User: The target is a DUF3509 domain-containing protein.

Target sequence: MSIQHRTQDAIRTLTAAFAPFDCLIQATRKGNFSFTIVDQHGVACHSERLYPEQYDDSGKMEEVINRVRKKTLAA

Starting antibody Fv, numbered sequentially along each chain: VH: QVQLVQSGAEVKKPGASVKVSCKASGYNSHGNIIHWVRQAPGQGLEWMGWISLSDGESNYAQKVQGRVTMTADTSTSTAYMDLRSLRSDDTAVYYCARIRRSYGESVWGQGTTVTVSS VL: DIVMTQTPLSLSVTPGQPASISCKSSQSFGEFYPYNYLYWYLQKPGQPPQLLIYEASKRYSGVPDRFSGSGSGTDFTLKISRVEAEDVGIYYCMQGLMLPLTFGQGTKVEIK

Predicted starting complex, target first:
Amino acid sequence: MSIQHRTQDAIRTLTAAFAPFDCLIQATRKGNFSFTIVDQHGVACHSERLYPEQYDDSGKMEEVINRVRKKTLAA
Amino acid sequence: QVQLVQSGAEVKKPGASVKVSCKASGYNSHGNIIHWVRQAPGQGLEWMGWISLSDGESNYAQKVQGRVTMTADTSTSTAYMDLRSLRSDDTAVYYCARIRRSYGESVWGQGTTVTVSS
Amino acid sequence: DIVMTQTPLSLSVTPGQPASISCKSSQSFGEFYPYNYLYWYLQKPGQPPQLLIYEASKRYSGVPDRFSGSGSGTDFTLKISRVEAEDVGIYYCMQGLMLPLTFGQGTKVEIK
Repeated sequence: MSIQHRTQDAIRTLTAAFAPFDCLIQATRKGNFSFTIVDQHGVACHSERLYPEQYDDSGKMEEVINRVRKKTLAA
Repeated sequence: QVQLVQSGAEVKKPGASVKVSCKASGYNSHGNIIHWVRQAPGQGLEWMGWISLSDGESNYAQKVQGRVTMTADTSTSTAYMDLRSLRSDDTAVYYCARIRRSYGESVWGQGTTVTVSS
Repeated sequence: DIVMTQTPLSLSVTPGQPASISCKSSQSFGEFYPYNYLYWYLQKPGQPPQLLIYEASKRYSGVPDRFSGSGSGTDFTLKISRVEAEDVGIYYCMQGLMLPLTFGQGTKVEIK
């Protein structure tokens, strides 16, 4: 699967994991992307950059999602 | 209802800078992400970046990277967009907007006309 | 950047007749994406854009039911079942999938 396909899949997974919160995505050609989670009140709760080594590993991706959920939902 | 009120029209010479303000107010004014979008005369809409009113985090369009600074005053819920080294093709109406994609929210300021001429 | 391409760029419509505007994206929004981040705006002369449709097919609050949106993947359509004089202006589609947010070129709708 191309890096572009894997990046799109990662973005889809991330966006679904935080629905209905908005997820502001900016990607690069190297497959890195940054995301910002925006809550239901329009507050930017979290920003982070993800790399292929994180999102190509389902365990690492799950750990990122769980960590960010704990931070953003606890607020 | 959230309202976005922008500063007034500006006339500038090439090489100058301009700073446009955008004040968020009204019911449900907790929205902290402000997008900046511009529209040259007779042209379409061009996204310039976003800024968080809560912590000042920002992200700029690559086309204006290096010439733009977006700042926020969280105590007054006001976003600022500072565009430097102005060129004639920066002539446009500059909008601030609150766009929440998942909640169908789209609130736009009235626009600020910036004219750059020699 | 995701390129949004609108057709037609101009439309002259007899009052009461239907109108249809196409918007095509350079990247697929995907069928399993939880949201189609595709939006339709109307910009009347001298005014900021106003939202008509979000998530490809959902009407924004207060928008008349003669406006409808449809589509998925790369192909999206705005339909106006009966064009009225107040519908005159420039229509834009916008994608909110990725930054930069990008707009179509606009479709000018006029009454003839």

Advisor: All structures and binding outcomes here are computed predictions, and none has been measured.

User: What happens in the first trial, with heavy S52Q and S102R?

Advisor: Heavy Ser52 grazes target Ala44, while heavy Ser102 hydrogen-bonds to target Pro20 and Asp22. The pair ranks higher and becomes the template for further substitutions. Heavy Gln52 lies against target Val43 and Ala44, bonding to the latter's backbone, and heavy Arg102 rests on target Pro20 and Asp22. Longer side chains may cover more surface, but neither can be credited alone.

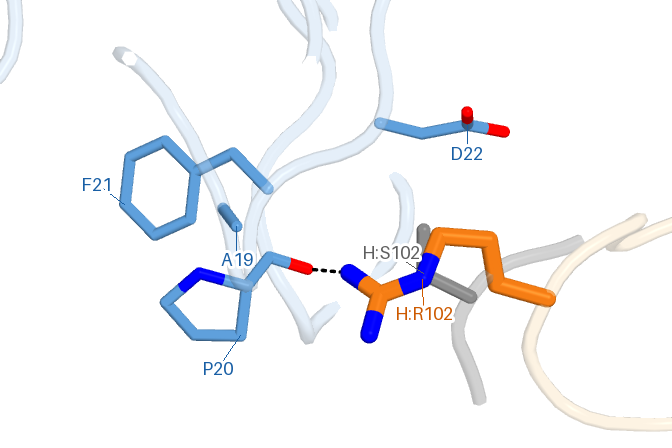
Heavy S102R is shown near target Ala19 to Asp22, with the old side chain gray, the new one orange and the target blue. Throughout, dashed lines are the polar contacts of just the one model drawn; the text goes by what most predictions agree on, which may be fewer bonds.

User: What about heavy R101F?

Advisor: Heavy Arg101 forms a salt bridge with target Asp22, bonds to the Cys23 backbone and touches Leu24. Predicted affinity is higher with phenylalanine, which is kept. It packs against target Asp22 and Leu24, and its backbone hydrogen-bonds to Asp22. That backbone fit may be worth more than the charge pair.

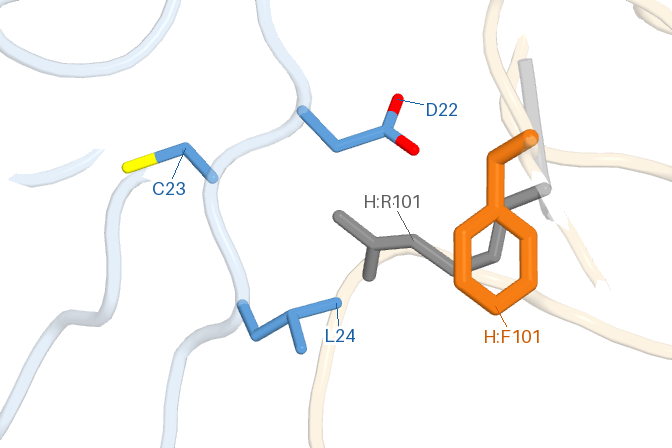
Heavy R101F is shown with target Asp22, Cys23 and Leu24.

User: And heavy N32L with Q52S?

Advisor: Heavy Asn32 brushes target His41 and Gly42, and heavy Gln52 bonds to target Ala44. The modelled interaction gets stronger, so both substitutions carry forward. The new residues make only faint contact, leaving the gain without a clear explanation, but the glutamine's bond appears dispensable.

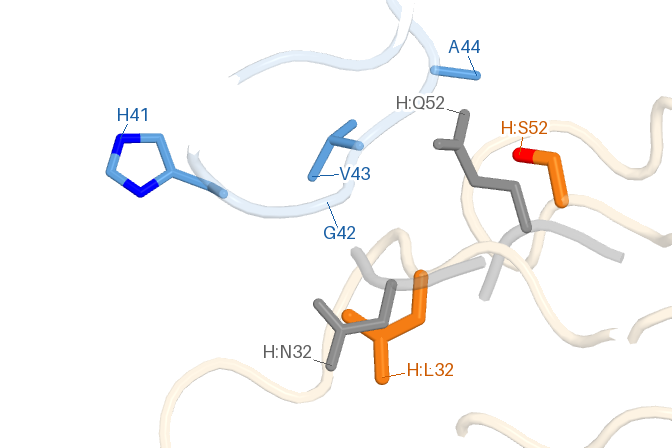
Heavy Q52S and N32L appear beside target His41 to Ala44.

User: How do heavy H30V and light Y33E fare?

Advisor: Heavy His30 skims target Val43, while light Tyr33 lies against target Ile11 and Arg12. This design ranks lower, and the template stays. Heavy Val30 remains peripheral, but light Glu33 finds no lasting contact, despite the nearby arginine. Losing the aromatic ring against the target helix is the likelier cause.

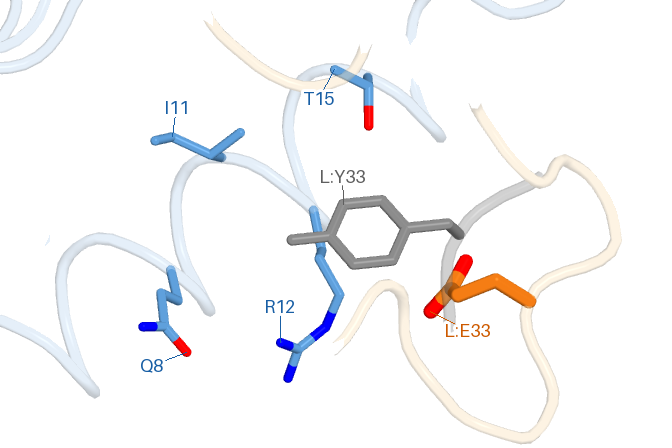
Light Y33E is drawn with target Gln8, Ile11, Arg12 and Thr15.

User: What comes of heavy S54V with light L99I?

Advisor: Heavy Ser54 just reaches target Val43 and Ala44. Light Leu99 runs along target Leu24, Ile25 and Gln26, pairing backbones with Ile25. Predicted affinity is much lower, and both are dropped. Light Ile99 keeps the backbone bond but packs only against target Gln26. Both new side chains branch next to the backbone, which may fit poorly at either site.

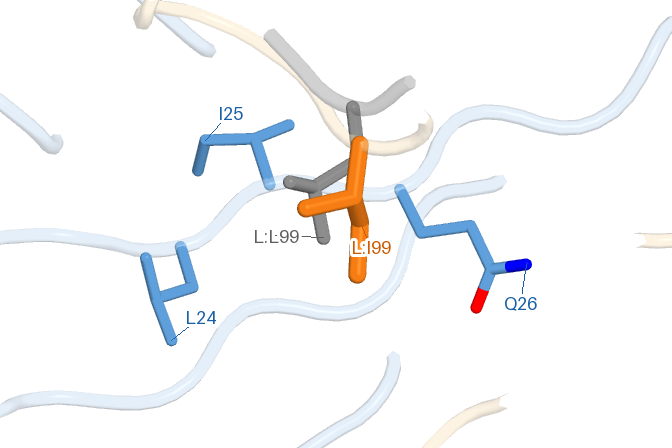
Light L99I is shown alongside target Leu24, Ile25 and Gln26.

User: Suppose heavy G31A and N59Y come with light P34L and Y37W?

Advisor: Heavy Gly31 grazes target Gly42 to Ala44, and heavy Asn59 hydrogen-bonds to target Gln26. Light Pro34 rests on target Thr15, Ala16 and Ala19, and light Tyr37 brushes that threonine. The combination ranks far lower and is set aside. Heavy Ala31 and light Trp37 gain packing, but heavy Tyr59 touches target Gln26 without the bond, and light Leu34 nearly leaves the helix. Those losses or the added bulk could be responsible.

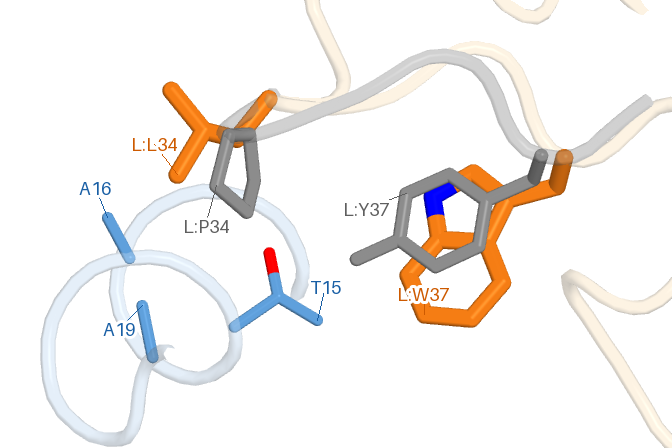
Light P34L and Y37W appear with target Thr15, Ala16 and Ala19.

User: What does heavy I99F do?

Advisor: Heavy Ile99 has no consistent contact with the target. Predicted affinity is about the same, so the template stands. The ring only grazes target Asp22, probably too little contact to matter.

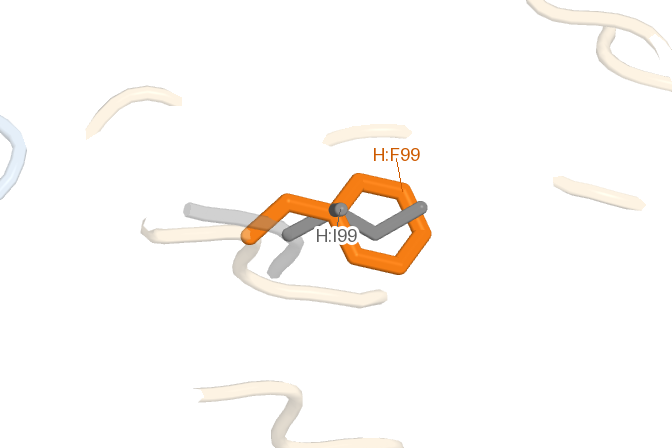
Heavy I99F is shown with no target residue near enough to draw.

User: And light Y60A with M98L?

Advisor: Light Tyr60 makes no steady contact, while light Met98 touches target Ile11 and Ala27. The pair is predicted to be helpful and joins the template. Light Ala60 stays out of contact, and light Leu98 settles on target Ile25. Heavy Arg100 also gains a salt bridge to target Asp22 and a bond to the Asp39 backbone. Better seating along the strand is plausible, though neither substitution is tested alone.

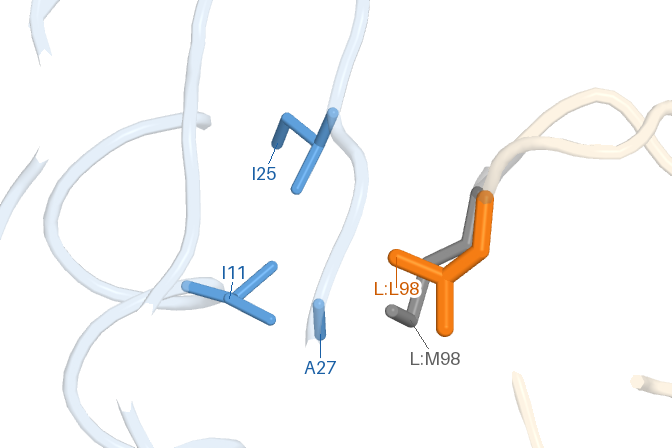
Light M98L is drawn with target Ile11, Ile25 and Ala27.

User: What if heavy N28Y accompanies I99F?

Advisor: Heavy Asn28 and Ile99 lightly touch target His41 and Asp22, respectively. The ranking hardly moves, and neither is adopted. Heavy Tyr28 packs against the histidine and Phe99 stays marginal, while heavy Arg100 loses its recently gained bonds. The gain and loss may cancel.

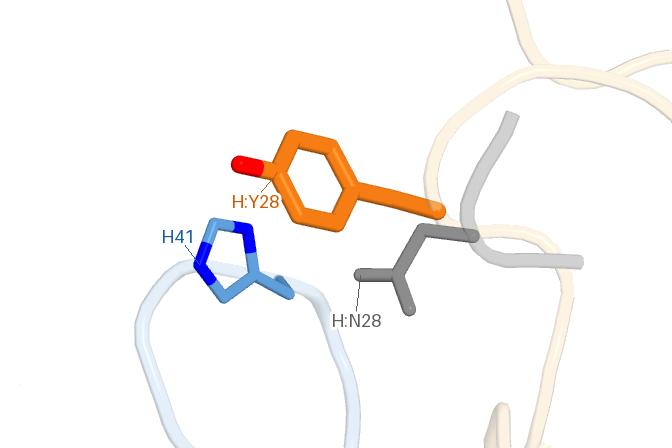
Heavy N28Y is shown beside target His41.

User: How about heavy F101R and R102P?

Advisor: Heavy Phe101 contacts target Asp22 and Leu24, heavy Arg102 contacts target Pro20, and both backbones bond to Asp22. The modelled interaction gets weaker, leaving the template as it is. Heavy Arg101 regains its salt bridge, but heavy Arg100 loses its own, and both backbone bonds disappear. Heavy Pro102 touches the aspartate but has no amide hydrogen to donate, which likely contributes.

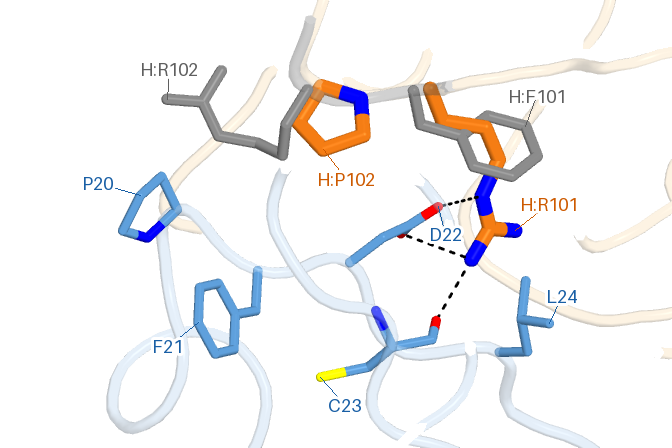
Heavy F101R and R102P appear along target Pro20 to Leu24.

User: What happens with heavy N28Y and S29A?

Advisor: Heavy Asn28 skims target His41, and heavy Ser29 has no stable contact. The pair is predicted to be harmless but offers no gain, so it is not kept. Heavy Tyr28 both packs and hydrogen-bonds with the histidine, while Ala29 stays clear. Extra contact here seems to count for little.

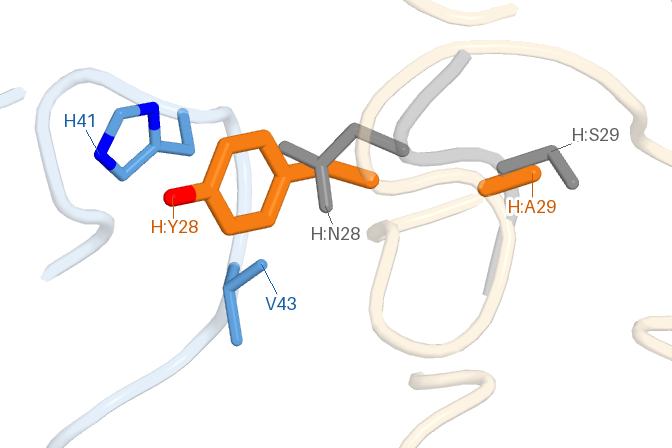
Heavy N28Y and S29A are drawn with target His41 and Val43.

User: And heavy I33L?

Advisor: Heavy Ile33 sits against target Leu24, Val38 and Ala44 and pairs backbones with Gly42. The design ranks about level, and the template is unchanged. Leucine retains the target Leu24 contact and the backbone bond, which may be the essentials.

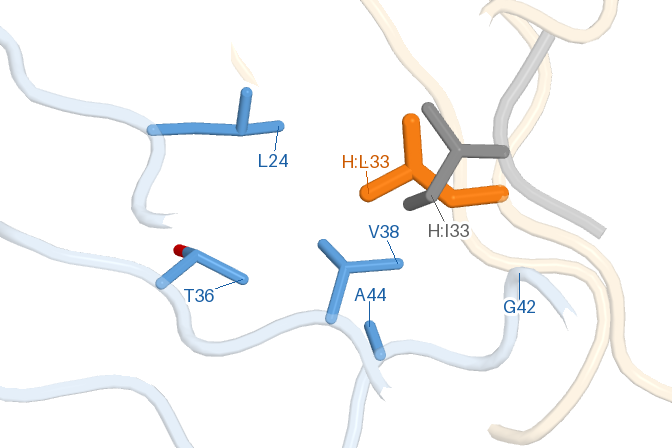
Heavy I33L is shown among target Leu24, Thr36, Val38, Gly42 and Ala44.

User: What about heavy H30Y, I33L, R98K and F101T together?

Advisor: Heavy His30 grazes target Val43, heavy Ile33 holds the patch just described, heavy Arg98 bonds to the target His41 backbone, and heavy Phe101 covers target Asp22 and Leu24. Predicted affinity is higher, making this the template. Heavy Tyr30, Leu33 and Lys98 largely preserve the old contacts. Heavy Thr101 keeps the backbone bond to target Asp22 and adds one from its hydroxyl, while light Phe32 gains target Gln8 and Asp9. The extra bond may help, but the four effects cannot be separated.

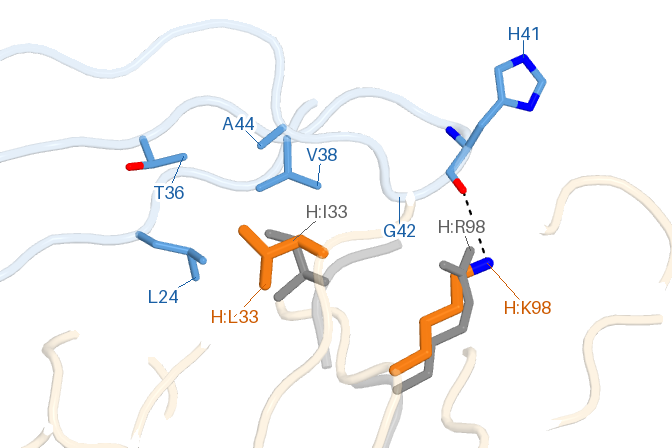
Heavy I33L and R98K appear with target Leu24, Thr36, Val38, His41, Gly42 and Ala44.

User: How does heavy R102V with light P34L compare?

Advisor: Heavy Arg102 spans target Ala19 to Asp22, and light Pro34 rests on target Thr15 and Ala16. The modelled interaction is about as strong, and the template stays. Heavy Val102 covers less but keeps the backbone bond to target Asp22, perhaps the part that matters. Light Leu34 only skims the helix, so it seems unlikely to explain the earlier large drop by itself.

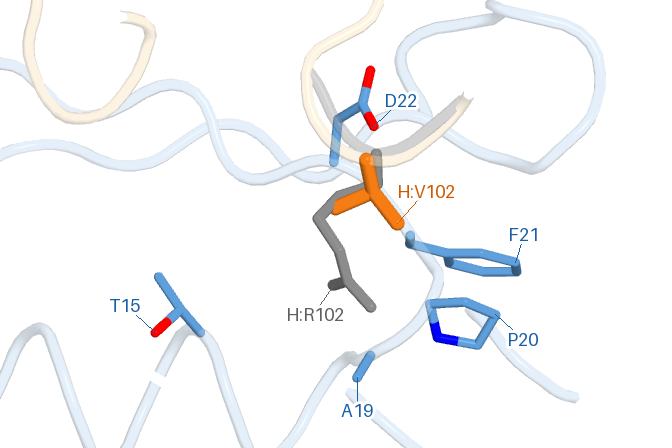
Heavy R102V is drawn with target Thr15 and Ala19 to Asp22.

User: And heavy R102S with light Y33F?

Advisor: Heavy Arg102 covers that same stretch, and light Tyr33 lies on target Ile11 and Arg12. Predicted affinity is essentially unchanged, so neither carries forward. Heavy Ser102 bonds to target Asp22 through both backbone and side chain. Light Phe33 retains both helix contacts, suggesting that the ring matters more than the hydroxyl.

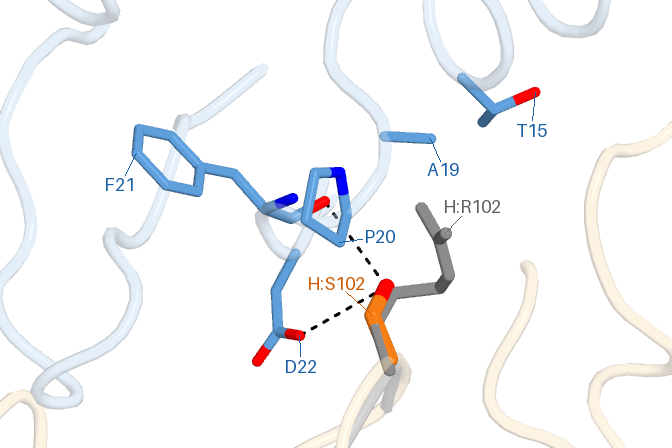
Heavy R102S is shown with target Thr15 and Ala19 to Asp22.

User: Which design is best overall?

Advisor: The template from the thirteenth trial, which ranks far higher than the start. Its net substitutions are heavy H30Y, N32L, I33L, R98K, R101T and S102R, with light Y60A and M98L.

Final sequence: VH: QVQLVQSGAEVKKPGASVKVSCKASGYNSYGLLIHWVRQAPGQGLEWMGWISLSDGESNYAQKVQGRVTMTADTSTSTAYMDLRSLRSDDTAVYYCAKIRTRYGESVWGQGTTVTVSS VL: DIVMTQTPLSLSVTPGQPASISCKSSQSFGEFYPYNYLYWYLQKPGQPPQLLIYEASKRASGVPDRFSGSGSGTDFTLKISRVEAEDVGIYYCMQGLLLPLTFGQGTKVEIK

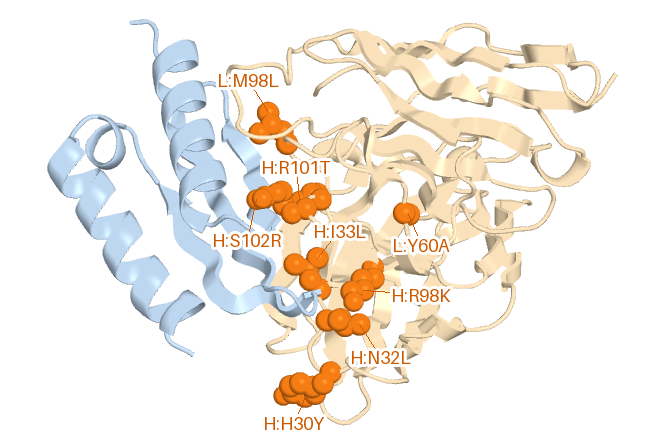
The final complex shows the target in pale blue, the binder in pale orange and side chains differing from the start as orange spheres.

User: What does this target want from a binder?

Advisor: The predictions favor surrounding target Asp22 with a salt bridge from heavy Arg100 and backbone hydrogen bonds from heavy positions 101 and 102. Threonine or phenylalanine suits 101, while 102 accepts arginine, valine or serine. They also favor aliphatic residues at the backbone pairings: leucine or isoleucine at heavy 33, opposite target Gly42, and leucine at light 99, opposite target Ile25, with light Leu98 alongside. An aromatic ring at light 33 covers target Ile11 and Arg12, and polar heavy Glu57, Asn59 and Lys98 bond to target Ser47, Gln26 and His41, respectively.

The predictions argue against glutamate at light 33, arginine with proline at heavy 101 and 102, heavy Val54 with light Ile99, and the bulkier combination containing heavy Tyr59 and light Trp37. Each caution comes from grouped substitutions, so individual blame remains uncertain.